# Nanobody design against 6-carboxy-5,6,7,8-tetrahydropterin synthase

The target is bacterial 6-carboxy-5,6,7,8-tetrahydropterin synthase: MLLLTKKTRFCCSHTLRKKEWNDQKNFEVFGQCSNLHGHNYILEVTVRGDINDESGMIINLNTVGKIVNEKIVNVIDHTNLNTDIPAFTDRVPTLENMVMVFWDWLEQALPPGTLAKLTLYETENNKIEYTKE

The starting nanobody, numbered sequentially along its chain: QVQLVESGGGLVQAGGSLRLSCAASESLDSFEIIGWFRQAPGPEREFVATIIQSLGGEYYRNSVKGRFTISRDNAKNTVYLQMNNMKPEDTAVYYCAAKLPVPIGYIGGDFYWGQGTQVTVSS

Modelled complex:
Amino acid sequence: MLLLTKKTRFCCSHTLRKKEWNDQKNFEVFGQCSNLHGHNYILEVTVRGDINDESGMIINLNTVGKIVNEKIVNVIDHTNLNTDIPAFTDRVPTLENMVMVFWDWLEQALPPGTLAKLTLYETENNKIEYTKE
Amino acid sequence: QVQLVESGGGLVQAGGSLRLSCAASESLDSFEIIGWFRQAPGPEREFVATIIQSLGGEYYRNSVKGRFTISRDNAKNTVYLQMNNMKPEDTAVYYCAAKLPVPIGYIGGDFYWGQGTQVTVSS
Repeated sequence: MLLLTKKTRFCCSHTLRKKEWNDQKNFEVFGQCSNLHGHNYILEVTVRGDINDESGMIINLNTVGKIVNEKIVNVIDHTNLNTDIPAFTDRVPTLENMVMVFWDWLEQALPPGTLAKLTLYETENNKIEYTKE
Repeated sequence: QVQLVESGGGLVQAGGSLRLSCAASESLDSFEIIGWFRQAPGPEREFVATIIQSLGGEYYRNSVKGRFTISRDNAKNTVYLQMNNMKPEDTAVYYCAAKLPVPIGYIGGDFYWGQGTQVTVSS
């Protein structure tokens, strides 16, 4: 089975907080992440499909790159997720929630069944992988 | 350089209506995000209503859904915020803001901001 991965980068800031909780509760659950901070994220978008007999490709990587740039980077890069991005006004912008929101945006833009996995790194030591199986 | 000029702010009684306008120096189609943010005394600016081109839609903060409507006039490069059934908690400085898309491989820029217009809702 062939998997094709496009890697991209962006930066954004966030606070891990619930508005229903006081400062003490937010700090107990999220620790220092309850303070405003940011990351230089790496997003790996993994696609699968049949090899096209004429081109020898599953999908053109430039096309994947354009879609990821349009749907993710152009929207998210240099923003504060909590204050700027509608998807995160009522959803804590955790790594888990970020990757699921990005899945929804990319799945709607890619051909059905093409999106196989997302991998989102917030540091070299911390990543999340998401598949819909 | 993008310039954004807000107008239409002022004093309104609770339950009243107000319409904000934002004239842009460039075509509205050139922006990835354009819309309205607000800042009351206290913490950071918050999203109110935006148009996000690549996601195909108009987006609203939950507390204003059904009361506020964002719209655009492409011929005038103008974005509007119609605010109905206003409440005292809507009192804030309202900012028009826009973000440009970036080419693949480049780092995106910040939002461009207008000067802001005061909206005050009396009870």

All structures and binding outcomes here come from computed models of the complex, and none is measured.

## Step 1: G108E

G108E scores below the starting design, which remains the current lead. The binder's G108, in CDR3, makes backbone hydrogen bonds to target loop residues D77 and H78. Glutamate adds bulk and a negative charge near an aspartate, and either could disturb that close approach. The variant has no reliable pose, so this is an inference from the old contacts.

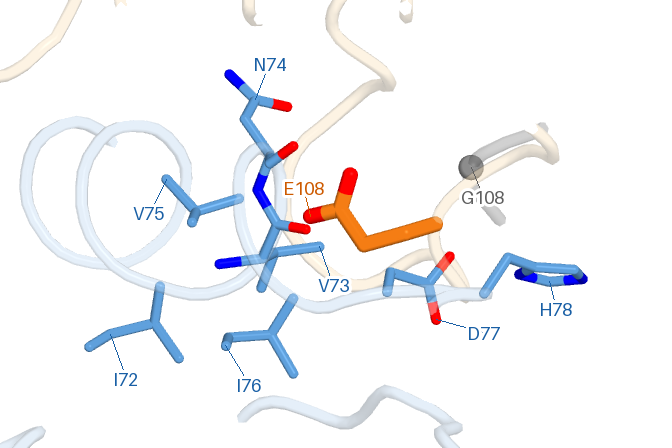
G108E laid onto the earlier pose near target D77 and H78, with the old side chain gray, the new one orange and target residues blue. Throughout, dashed lines are the polar contacts of just the one model drawn; the text counts only contacts that most of the models share.

## Step 2: P101A

P101A is a poorer predicted binder than the current lead. The binder's P101, also in CDR3, rests against N74 on a target helix. Alanine offers less surface and frees the backbone from proline's ring, but the model cannot place this variant with confidence, leaving the cause open.

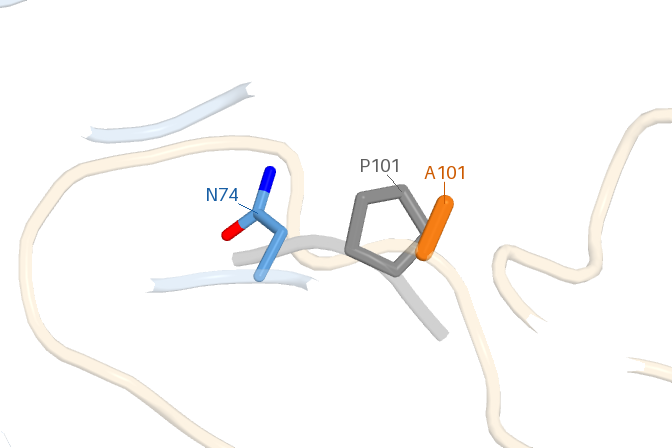
P101A beside target N74.

## Step 3: G108Y

G108Y scores far below the current lead. Tyrosine puts a large aromatic ring where the binder's backbone meets target D77 and H78, and no dependable pose emerges. Since an uncharged residue also fares badly, crowding or the loss of glycine's backbone freedom is a likelier shared cause than charge.

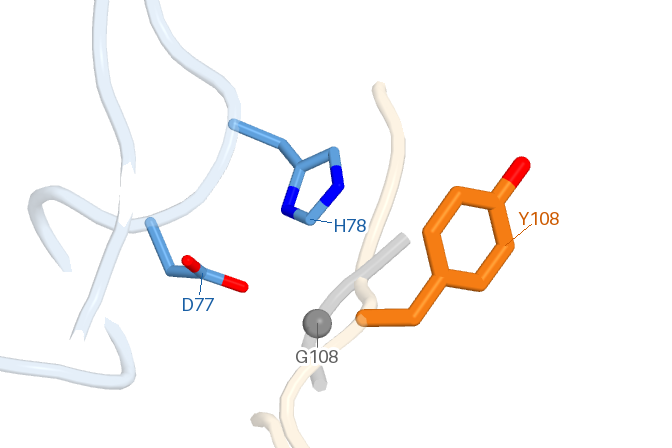
G108Y beside target D77 and H78.

## Step 4: F111W

F111W scores level with the current lead and is not kept. The binder's F111, in CDR3, lies against target D84. Tryptophan preserves that contact, reaches target T79 and hydrogen bonds to the backbone of target H78, as its ring NH allows. Elsewhere, binder V102 meets target V73, and the backbone of binder G109 bonds to target D77. The larger ring fits, but its added contacts bring no predicted gain.

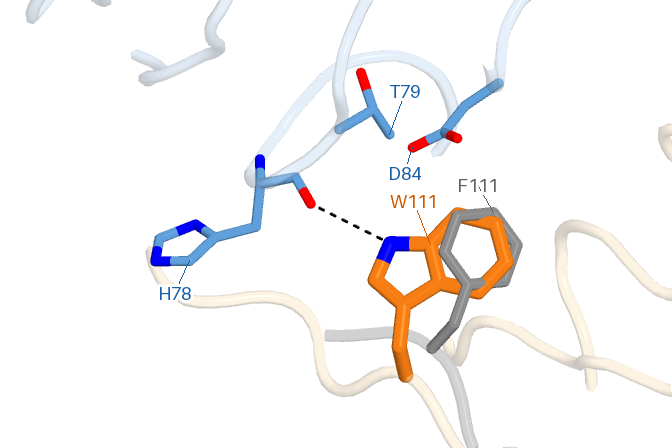
F111W with target H78, T79 and D84.

## Step 5: I104T

I104T leaves predicted binding essentially unchanged, and the current lead stands. Isoleucine at this CDR3 position leans on N69 of a target helix, and threonine does the same. Both branch at the beta carbon, so the contact may depend more on that shape than on a fully hydrophobic side chain.

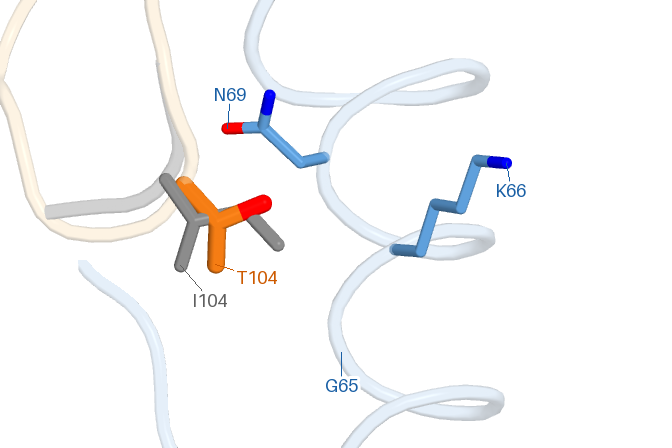
I104T with target G65, K66 and N69.

## Step 6: P101N

P101N brings a large predicted loss against the current lead. Asparagine could in principle hydrogen bond with target N74, which the proline only touches, but the modelled complex is too uncertain to show such a bond. Nothing in the contacts explains why it does worse than alanine.

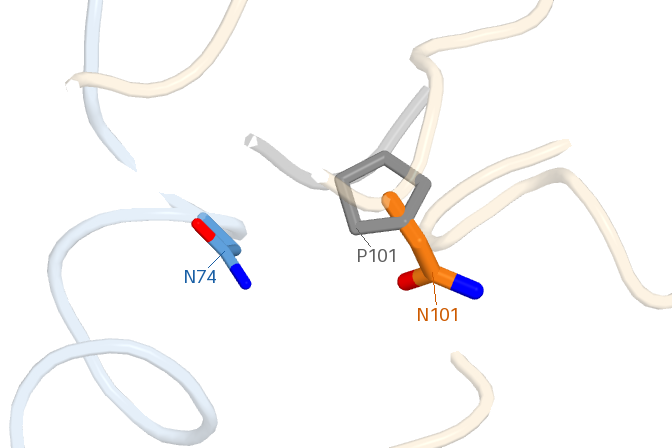
P101N beside target N74.

## Step 7: G108T

G108T is predicted to destabilize the complex relative to the current lead. Threonine is small and neutral, yet this variant also lacks a trustworthy pose. Its branched side chain restricts the backbone and may hinder the conformation that lets glycine bond to target D77 and H78.

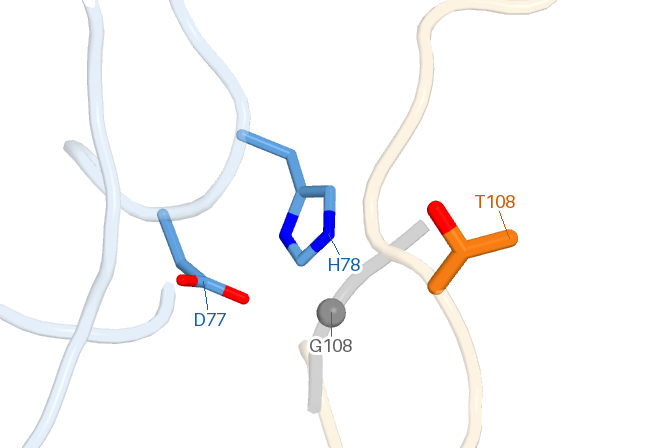
G108T beside target D77 and H78.

## Step 8: Y59I

Y59I scores below the current lead. The binder's Y59, in CDR2, sits against P86 in a target loop, and aromatic rings often pack well on proline. Isoleucine is hydrophobic but lacks that flat face. This may account for the loss, although the variant's position on the target is unresolved.

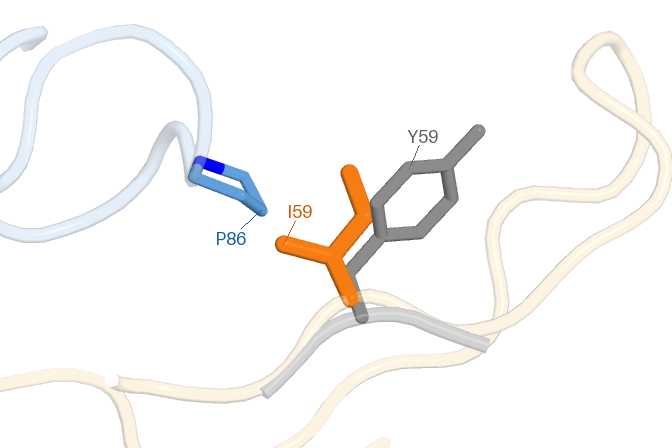
Y59I laid onto the earlier pose beside target P86.

## Step 9: V102S

V102S gives neither a predicted gain nor a loss, so the current lead keeps its valine. The backbone of this CDR3 residue hydrogen bonds to target N69 and N74. Serine retains the bond to N74, loses the one to N69 and touches target D77, while binder L55 picks up target K71. A position that works through its backbone may be fairly indifferent to a swap between small side chains.

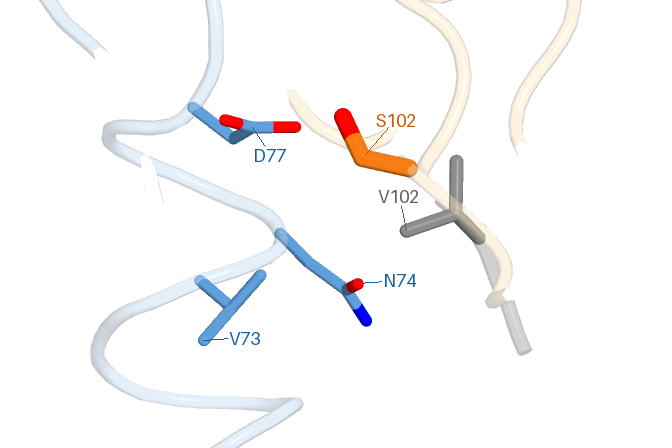
V102S with target V73, N74 and D77.

## Step 10: F111R

F111R is a poorer predicted binder than the current lead. Arginine might be expected to form a salt bridge with target D84, the phenylalanine's partner, but no credible pose supports one. Given that tryptophan is tolerated, the site seems to value an aromatic surface more than a complementary charge.

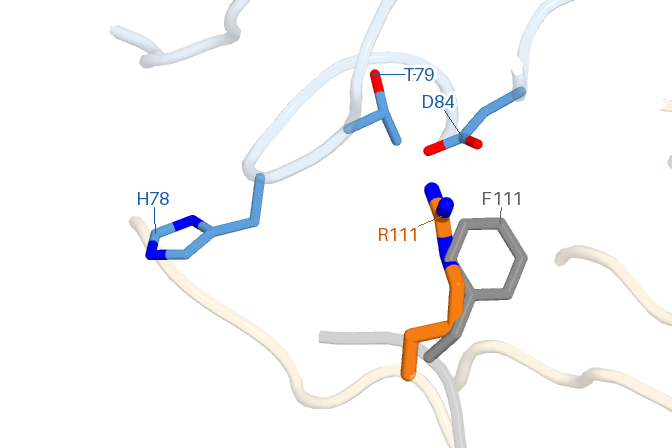
F111R laid onto the earlier pose near target H78, T79 and D84.

## Step 11: G108R

G108R is a predicted loss relative to the current lead. A positive charge near target D77 does not make up for replacing glycine, and the binder's placement is again uncertain. Acidic, aromatic, small polar and basic residues all score lower here, which suggests that the backbone approach to target D77 and H78 is best made without a side chain.

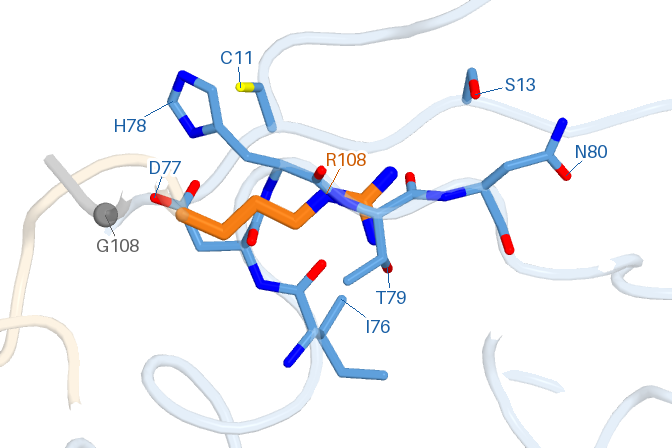
G108R laid onto the earlier pose near target I76, D77, H78 and T79.

## Step 12: Y59D

Y59D scores below the current lead. Aspartate replaces the ring on target P86 with a short, charged group that offers proline little packing surface. There is no firm pose to inspect, but the losses with both isoleucine and aspartate point to the aromatic ring as the useful feature.

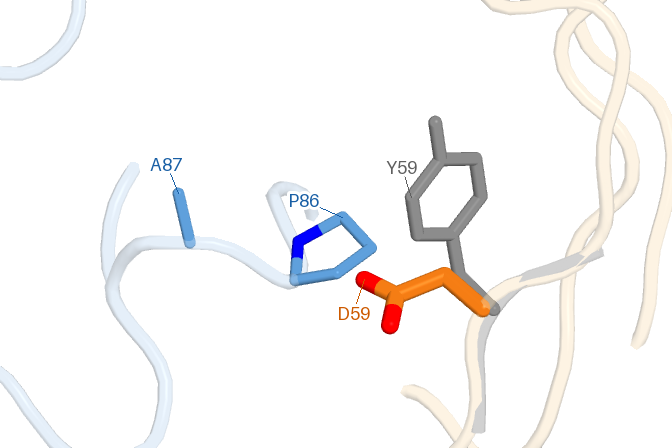
Y59D laid onto the earlier pose near target P86 and A87.

## Step 13: P101R

P101R is predicted to stabilize the complex and becomes the current lead. Where proline rests on target N74, arginine only grazes it, and the backbone hydrogen bond between binder F47 and target T83 disappears. These contacts do not explain the gain. Arginine's charge or its effect on CDR3 shape could matter, but simply removing proline is not enough, as alanine and asparagine show.

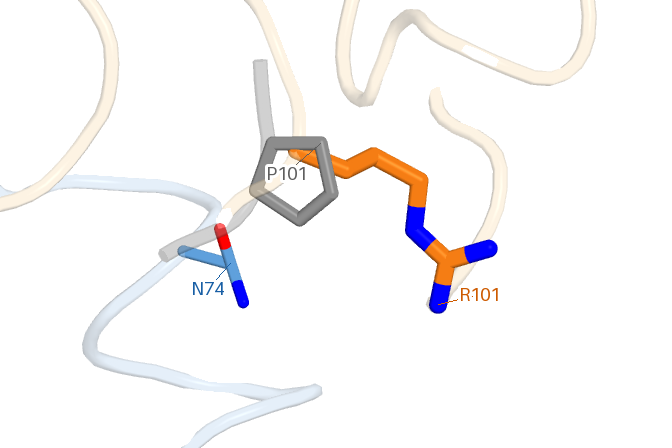
P101R beside target N74.

## Step 14: F111K

F111K, added to P101R, scores far below the current lead and is dropped. Lysine removes the ring that lies on target D84, and the model finds no convincing arrangement for the complex. As with arginine, a flexible cation appears to be a poor substitute for aromatic packing, even beside an acidic residue.

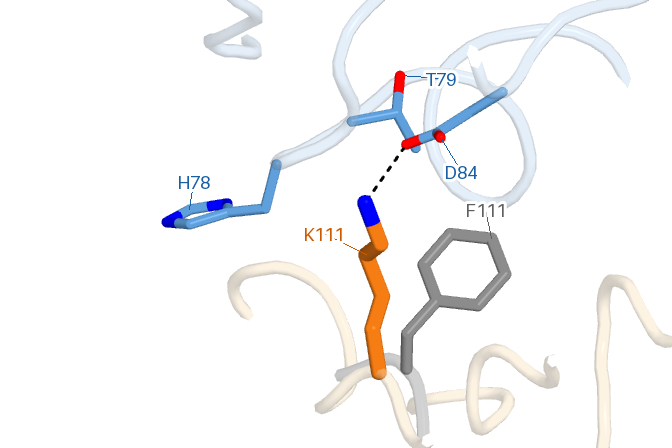
F111K near target H78, T79 and D84.

## Step 15: E32N

E32N, added to P101R, gives a large predicted gain over the current lead and is kept. The binder's E32, in CDR1, lies against target N74 and V75. Asparagine gives up V75, stays on N74 and hydrogen bonds to its backbone. An amide can donate a hydrogen to a backbone carbonyl, which a charged glutamate cannot, and the edit also removes negative charge from a site near target E70. Either may contribute.

The surrounding contacts shift too. Binder I33 takes over from I52 on target V75, binder E44 packs against target T83, and binder K99 loses its bond to the backbone of target N74.

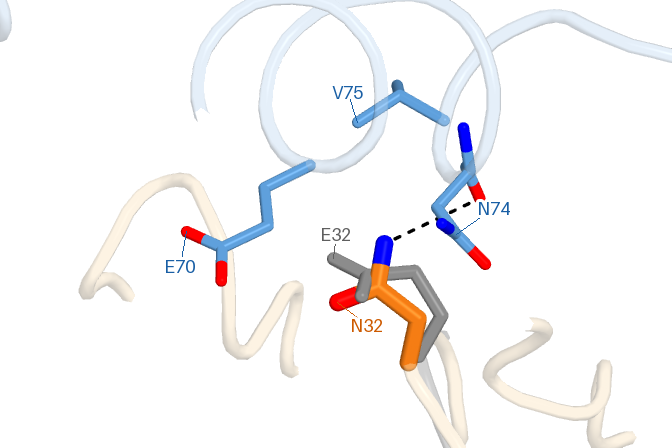
E32N with target E70, N74 and V75.

## The design and its target

The best design is E32N+P101R, which scores far above the start and has a predicted interface of moderate confidence: QVQLVESGGGLVQAGGSLRLSCAASESLDSFNIIGWFRQAPGPEREFVATIIQSLGGEYYRNSVKGRFTISRDNAKNTVYLQMNNMKPEDTAVYYCAAKLRVPIGYIGGDFYWGQGTQVTVSS

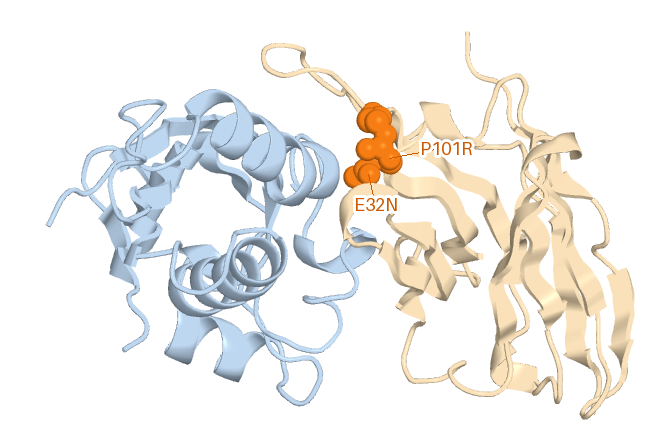
The whole final complex, with the target pale blue, the binder pale orange and the side chains at positions 32 and 101 as orange spheres.

The predictions favor a binder that combines hydrogen bonds along the target's N69 to D77 stretch with packing on V75 and around D84 and P86. In the final model, binder N32, S54 and K99 bond to the backbones of target N74, E70 and D77, respectively, and the backbone of binder V102 bonds to target N69 and N74. Binder I33 and L55 cover target V75. The framework contributes as well, with F37 on target D84, F47 on T83, P86 and T89, and N62 bonded to D90. Of these binder positions, only 32 and 102 have been varied.

The favored side chains are a neutral amide at binder position 32, an aromatic ring at 59 against target P86, and phenylalanine or tryptophan at 111 against target D84. Glycine is preferred at 108, although its early hydrogen bonds are not evident in the final model. Arginine is the best residue tried at 101, for reasons that remain unclear. Serine at 102 and threonine at 104 are tolerated in the starting design. Binder R61 lies near the like charge of target K19, a possible repulsion that is untested.

The models argue against adding a side chain at binder position 108, using alanine or asparagine at 101, and trading the rings at 59 and 111 for charged residues or, at 59, isoleucine. In particular, placing a positive charge at 108 or 111 to match the target's aspartates lowers predicted binding each time it is tried.